Side-chain choices in a minibinder against halocyanin

The target is halocyanin, a blue copper protein, from Halorubrum sp. DM2; the sequence used may be a single domain of it. Its site is made mostly of loops, with a short helical stretch, and mixes histidines, prolines and aliphatic side chains with acidic ones. Every structure and outcome here comes from calculation, and no affinity has been measured.

Target sequence: MDDLETLPADDYPLVGRWLDTDEVGGADDTFNGTIVDARGLDNPEITVGAEGNGGPVAFDPSAVIISPETVVKWVWTAHGHHNVVSDPNAQLGESNRAFSSGEIVERENNLHTEVFDEAGTVLYQCEPHLDLGMKGALVVDSQA

Starting minibinder, 91 residues: MKKYKLRLRNINGNETVQILDENGKPLIIVRLLEEEGKFLVVLNPDVTFLTEEEFEEILSQLPEIGPDEEIEITEEEYEELVKLIEEIENR

This is the structural model for those sequences.
């Protein structure tokens, strides 16, 4: 993940609206206006409970673009109670796909996976830490 | 004397009580996650799960506020709330 290219989030305005504002929850202080390009990866990993937003309350990377049919892995650190939830009703009324990792847990190397087939933007959050800015976004690219 | 803000917000059907510092940083968040049936408090960043009775106990320490209302609370009120949350965590 550390050597991946980035692209500006400008072409995906829902990403910035979700991450870079306090319209719903807090703004995510780890978001820098760019999307990590993971379209070349079989199984990109997103850290749950990375440092950000004043504590171990961030997703890293917070914004990622993937190819369709990519299996994405969320992997918990040892720090903080977290879940990963995409619920359009809680997220600007928008999310291309709803899902939930389930229980809010503090468990190192806990793993949640999802497969994304439909092009569009997926928004998600850690439910207890939404107000602190613990939010993430995935773009599923239409041009695999 | 430090000043703290108390806010009530409805975030997608989940009523959320927020306590903020003078700069708007969330310090305490009290929530019912209705679909999950979970009561919790966040003492930033630490999550404590609550029984319904503990949830009501925390809310009883707070002045009554209306939807989308924001009021000031004293440092003493804030400190008493923190003490209660820490006490609950240790039960």
């Amino acid at each position: 993940m550390d050597d991946l290219e980035t692209l500006p989030a400008d072409d995906y305005p829902l990403v910035g609206r979700w991450l870079d504002t306090d319209e719903v929850g807090g703004a995510d202080d780890t978001f820098n206006g760019t999307i990590v390009d993971a379209r070349g990866l079989d199984n990109p990993e997103i850290t749950v409970g990375a440092e950000g937003n004043g504590g171990p309350v961030a997703f890293d990377p917070s914004a990622v673009i993937i190819s369709p049919e990519t299996v994405v892995k969320w992997v918990w650190t040892a720090h903080g109670h977290h879940n990963v939830v995409s619920d359009p009703n809680a997220q600007l009324g928008e999310s291309n796909r709803a899902f939930s990792s389930g229980e809010i847990v503090e468990r190192e190397n806990n793993l949640h996976t999802e497969v994304f087939d439909e092009a569009g933007t997926v928004l998600y959050q850690c439910e207890p830490h939404l107000d602190l800015g613990m939010k993430g976004a995935l773009v599923v690219d239409s041009q695999a | 004397m430090k000043k703290y803000k108390l806010r009530l917000r409805n975030i997608n059907g989940n009523e959320t009580v927020q306590i903020l510092d003078e700069n708007g940083k969330p310090l305490i968040i009290v929530r019912l996650l209705e679909e999950e049936g979970k009561f919790l408090v966040v003492l930033n960043p630490d999550v404590t799960f609550l029984t319904e009775e503990e949830f009501e106990e925390i809310l009883s320490q707070l002045p009554e506020i209306g939807p989308d209302e924001e009021i000031e609370i004293t440092e003493e009120e804030y400190e008493e709330l923190v003490k209660l949350i820490e006490e609950i965590e240790n039960r």

The binder meets the site with several strands and their loops. Each candidate makes one swap in the reference, the best design so far, and is compared with it.

Problem. Binder loop residue N44 rests against the target's L132. What happens with N to H at position 44?

Solution. Predicted affinity is lower, and N44 stays. The histidine keeps L132, touches target G54 and hydrogen-bonds to the backbone of target N53. Elsewhere, however, binder N12 loses its hydrogen bond and packing with target N89, and binder L40 leaves target P128. The ring may gain its local contacts by shifting the binder out of its wider fit.

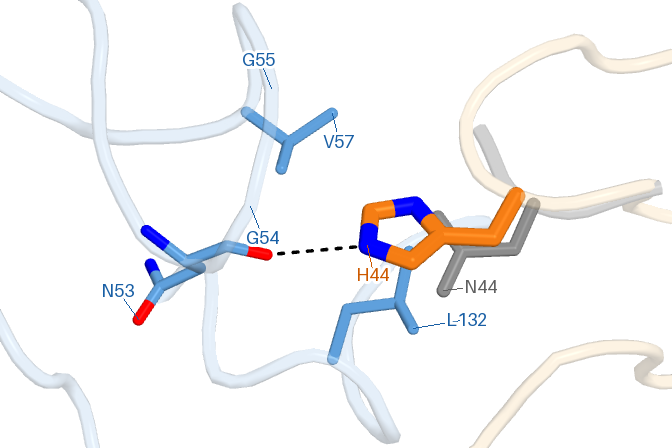
N to H at position 44, with the old side chain in gray, the new one in orange, and target residues including N53, G54 and L132 in blue. These views use one predicted model apiece and draw its polar contacts as dashes; only those that persist from model to model count as bonds in the text.

Problem. In the binder's fifth strand, V47 lies against target H81 and P128. How does V to E at position 47 fare?

Solution. It is strongly disfavored by the calculation, which no longer places the binder with confidence. A likely reason is that glutamate brings both extra length and a charge that prefers water to a spot between two rings.

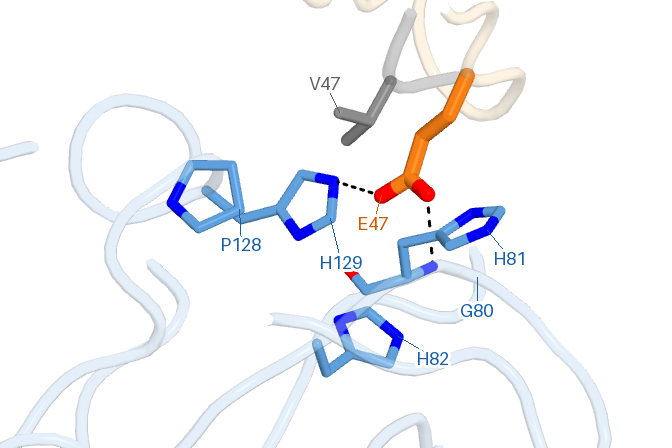
V to E at position 47, near target H81, P128 and H129.

Problem. Take the same valine, on target H81 and P128. What about V to I at position 47?

Solution. Predicted affinity is again far lower, with no reliable bound arrangement, so V47 remains. Isoleucine is nonpolar and branched like valine, so charge cannot explain both results. Both replacements are larger, which suggests a tight limit on space.

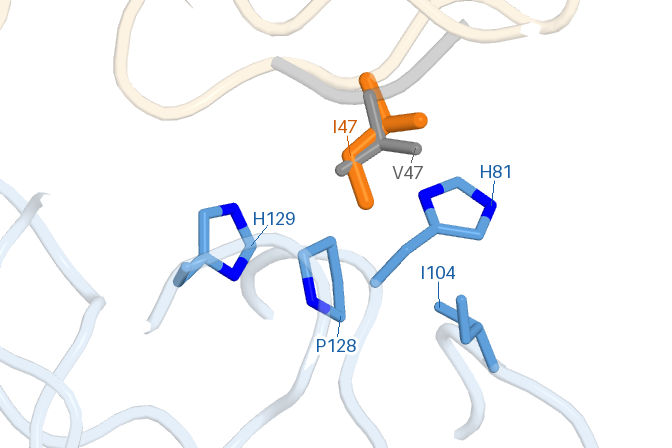
V to I at position 47, with target H81, I104, P128 and H129.

Problem. Binder I29, in the third strand, touches target D131 and L132. What does I to L at position 29 do?

Solution. The predicted effect is negative, and the reference stands. Leucine keeps D131 but misses L132, while the binder's N12 and L40 lose their contacts with target N89 and P128, respectively. The two side chains are isomers, so shape probably matters: isoleucine branches next to the backbone, which also tends to suit a strand.

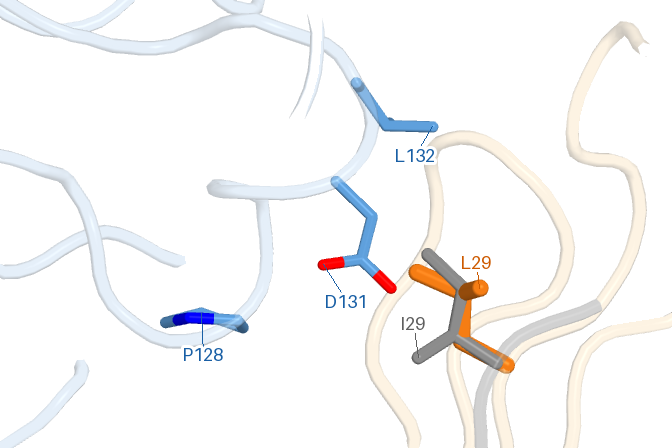
I to L at position 29, beside target P128, D131 and L132.

Problem. The ring of binder F49, in the fifth strand, sits on target H81 and I104. How does the calculation treat F to Y at position 49?

Solution. It disfavors the swap heavily and finds no dependable docking, so F49 is retained. Tyrosine adds only a hydroxyl, which may lack room or a hydrogen-bond partner here.

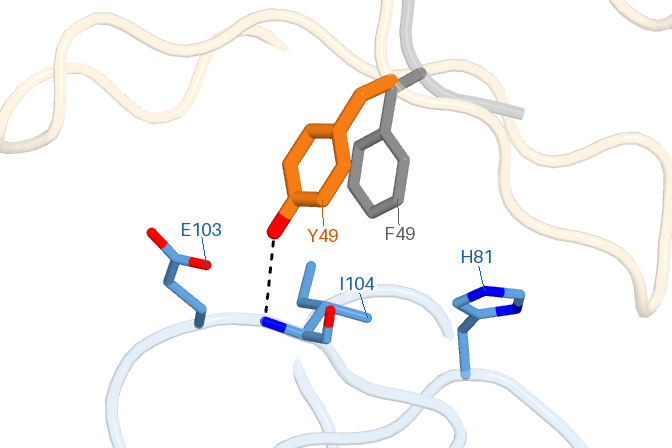
F to Y at position 49, near target H81, E103 and I104.

Problem. Binder L33, in the third strand, leans on target E127. What follows from L to I at position 33?

Solution. Predicted affinity is higher, and this candidate becomes the reference. Isoleucine leans on the same glutamate, so the contacts do not explain the gain. Its preference for strands may steady this part of the binder.

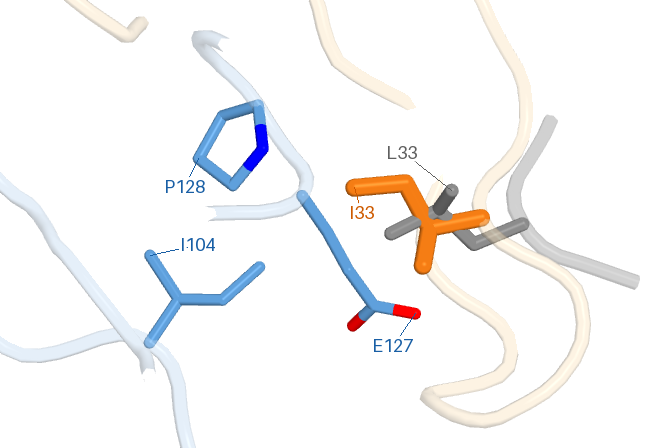
L to I at position 33, with target I104, E127 and P128.

Problem. In the binder's fourth strand, V42 presses on target P128. What is the result of V to I at position 42?

Solution. The predicted effect is strongly negative, and the binder's placement becomes uncertain. V42 stays. As at position 47, one extra carbon may be more than a close fit against the proline allows.

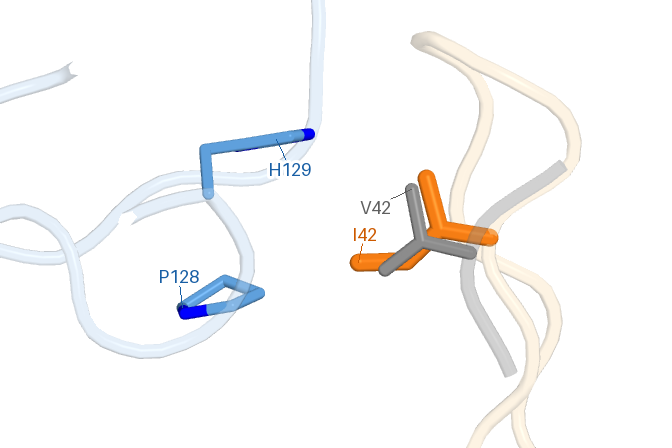
V to I at position 42, next to target P128 and H129.

Problem. Binder R31, in the third strand, hydrogen-bonds to the backbone of target E127. How does R to K at position 31 compare?

Solution. The swap is favored by the calculation and joins I33 in the reference. Lysine keeps the backbone bond and adds a salt bridge to target D131. Its compact charged tip seems able to serve both partners, which arginine's broad, flat group did not.

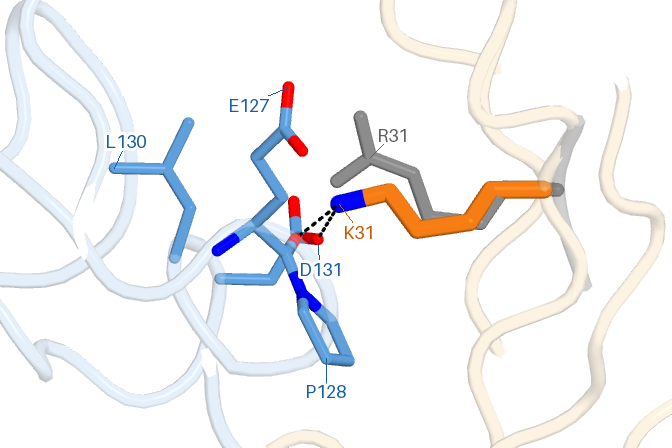
R to K at position 31, among target E127, P128, L130 and D131.

Problem. With I33 and K31 in place, binder F49 still contacts target H81 and I104. What does F to Y at position 49 do in this setting?

Solution. Predicted affinity is much lower here too, and phenylalanine stays. This time there is a modelled contact to inspect: tyrosine keeps I104 but loses H81. That fits the idea that the hydroxyl keeps the ring from settling against both.

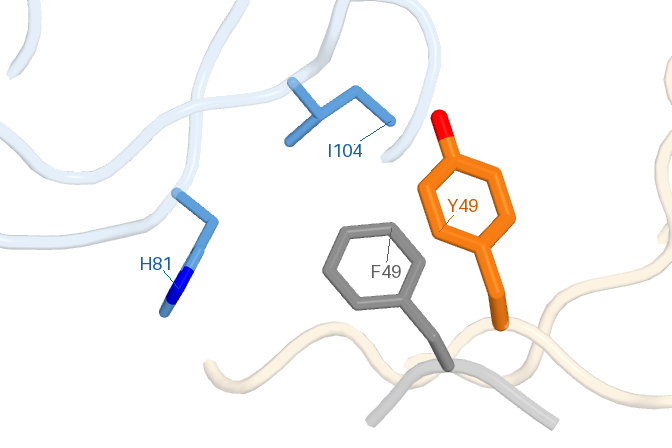
F to Y at position 49, with target H81 and I104.

Problem. Binder loop residue E35 lies near two like charges, target D87 and E127. What comes of E to D at position 35?

Solution. Predicted affinity is essentially unchanged, so the reference keeps E35. The shorter aspartate is clear of D87 but still near E127, and binder E36 is no longer close to E127. These repulsions may be mild, perhaps because water screens them.

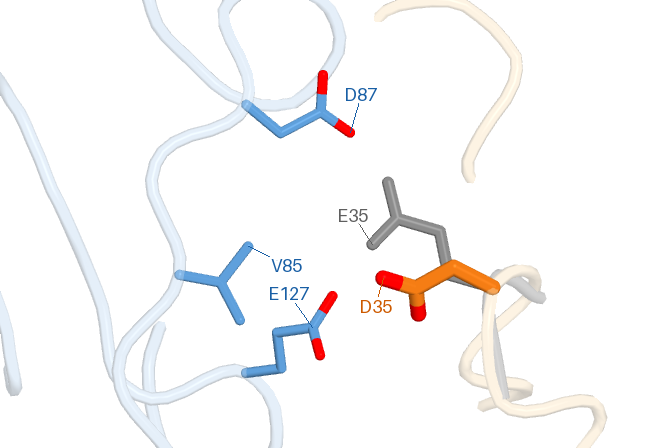
E to D at position 35, near target V85, D87 and E127.

Problem. Return to binder V42 and its contact with target P128. How does V to L at position 42 fare?

Solution. It is disfavored by the calculation, though less severely than isoleucine was, and is dropped. Leucine only grazes target P128, H129 and L132. Binder I33 gains P128, but binder V47 loses it and binder Q18 loses its hydrogen bond to target D131. Both larger residues tried here seem to disturb a fit that valine allows.

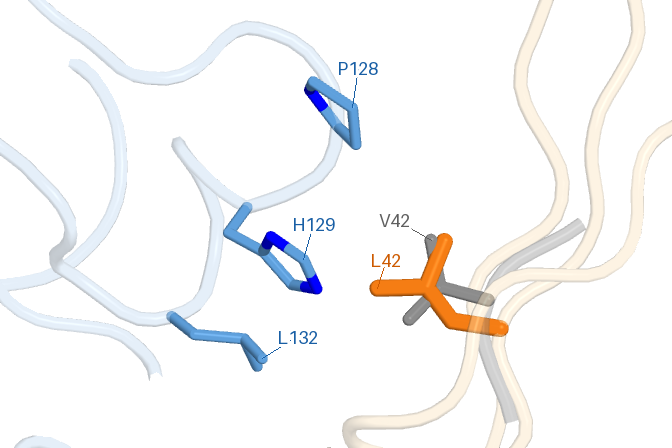
V to L at position 42, with target P128, H129 and L132.

Problem. Binder R9, in the first strand, has no lasting contact with the target. What does R to H at position 9 change?

Solution. The predicted effect is neutral, and R9 stays. Histidine makes no consistent contact either, so the position probably contributes little to this interface.

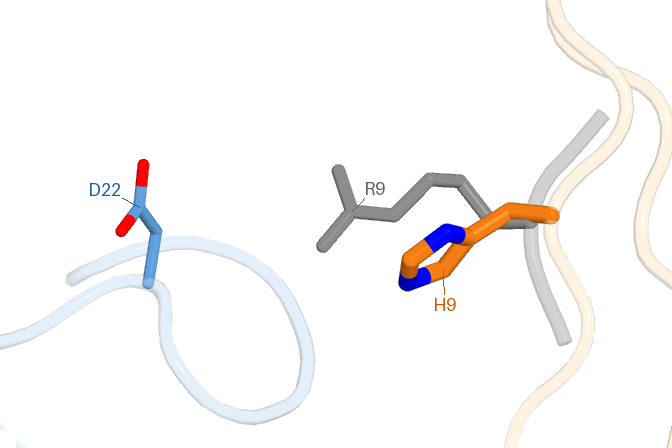
R to H at position 9, with target D22.

Problem. Binder Q18, in the second strand, hydrogen-bonds to target D131. What happens with Q to R at position 18?

Solution. Predicted affinity is lower, so Q18 is kept. Arginine lies against D131 and forms a salt bridge with it, and binder R9 gains a hydrogen bond to the backbone of target E23. Those gains leave the result unexplained. Possibly a second positive charge adds little at an aspartate already paired with binder K31, while the long side chain is costly to immobilize.

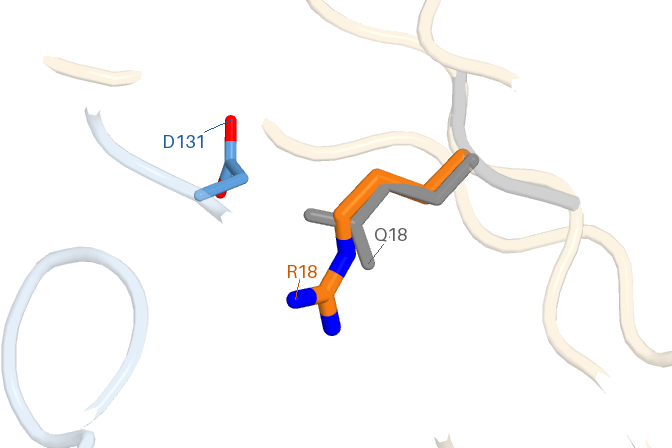
Q to R at position 18, beside target D131.

Problem. Binder loop residue P45 hydrogen-bonds through its backbone to target H129. What is the effect of P to G at position 45?

Solution. The calculation rates the two about equally, and P45 remains. Glycine keeps the bond, although binder N44 comes away from target L132. A backbone interaction presumably has little need of the proline ring.

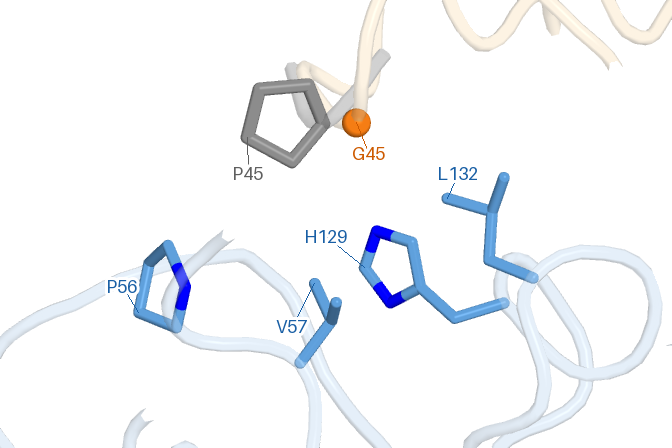
P to G at position 45, near target P56, V57, H129 and L132.

Problem. In the current reference, binder loop residue N12 touches target A90. How does N to L at position 12 fare?

Solution. The predicted effect is positive, and the candidate becomes the reference, carrying I33 and K31 with it. Leucine keeps A90 and also reaches target V24, Q91, Q125 and L130. It probably covers a partly hydrophobic patch that polar asparagine left underused, which would outweigh binder I29 losing target L132.

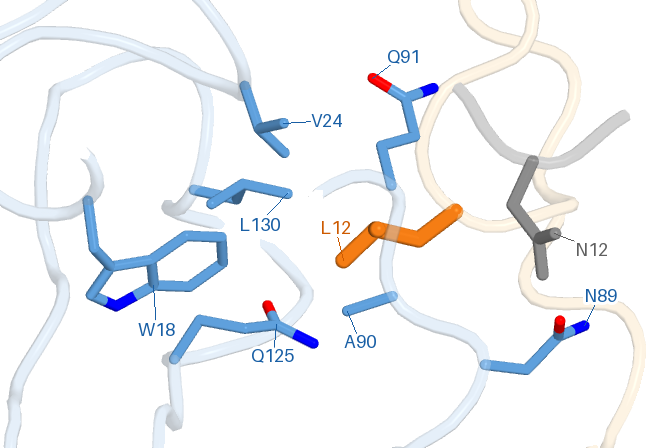
N to L at position 12, among target V24, A90, Q91, Q125 and L130.

Problem. Binder loop residue E36 sits near the like charge of target E127. What does E to H at position 36 do?

Solution. Predicted affinity hardly moves, and E36 stays. Histidine removes the negative charge but only brushes target S100 and E127, and binder L12 loses target A90. As at position 35, easing the repulsion appears to be worth little.

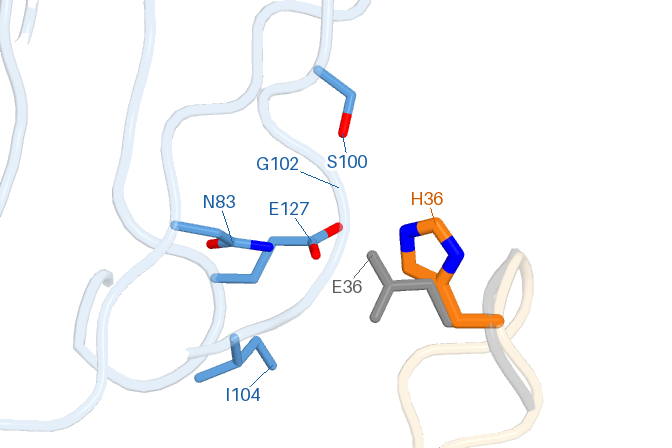
E to H at position 36, near target S100, I104 and E127.

Problem. Binder L43, in the fourth strand, makes no regular contact with the target. What follows from L to G at position 43?

Solution. The swap is disfavored by the calculation and is not kept. Glycine comes faintly into contact with target H129 and L132. Binder I29 regains target L132, binder N44 bonds to the backbone of target N53, and binder P45 meets target P56. These additions do not account for the loss. Leucine may support the binder's own fold, and flexible glycine tends to weaken a strand.

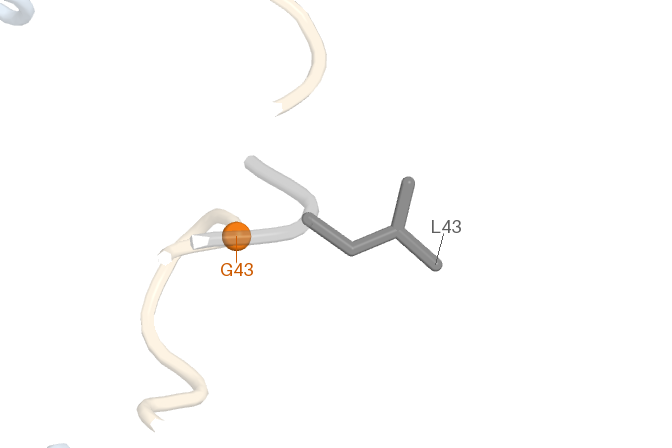
L to G at position 43, with no target residue close enough to be drawn.

The best design overall combines L to I at position 33, R to K at position 31 and N to L at position 12. It is strongly favored over the start by the calculation, and its interface is predicted with confidence.

Final sequence: MKKYKLRLRNILGNETVQILDENGKPLIIVKLIEEEGKFLVVLNPDVTFLTEEEFEEILSQLPEIGPDEEIEITEEEYEELVKLIEEIENR

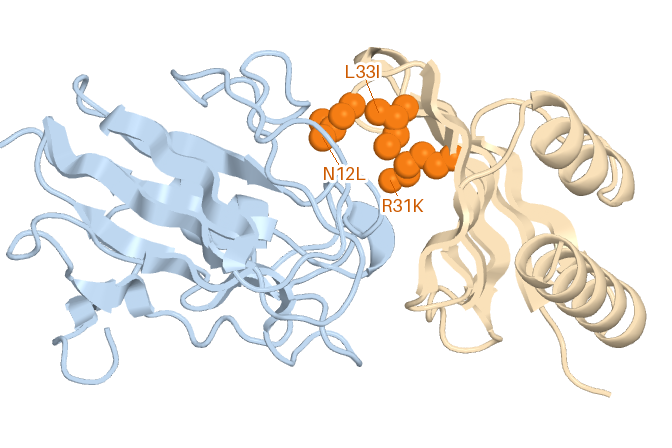
The final complex, with the target in pale blue, the binder in pale orange and the side chains that differ from the start as orange spheres.

Against this target, the predictions favor a close nonpolar fit around its H81, I104 and P128, with valine at binder positions 42 and 47 and phenylalanine at 49. They favor isoleucine over leucine at strand positions 29 and 33, and leucine at 12 to cover the target patch that includes V24, A90 and L130. At the target's E127 and D131, they prefer lysine at binder position 31, making both a backbone bond and a salt bridge, together with neutral glutamine at 18.

The predictions argue against enlarging either valine, adding a hydroxyl at 49, or placing arginine at 18, histidine at 44 or glycine at 43, even where new contacts appear. They are largely indifferent to the swaps tried at binder positions 9, 35, 36 and 45.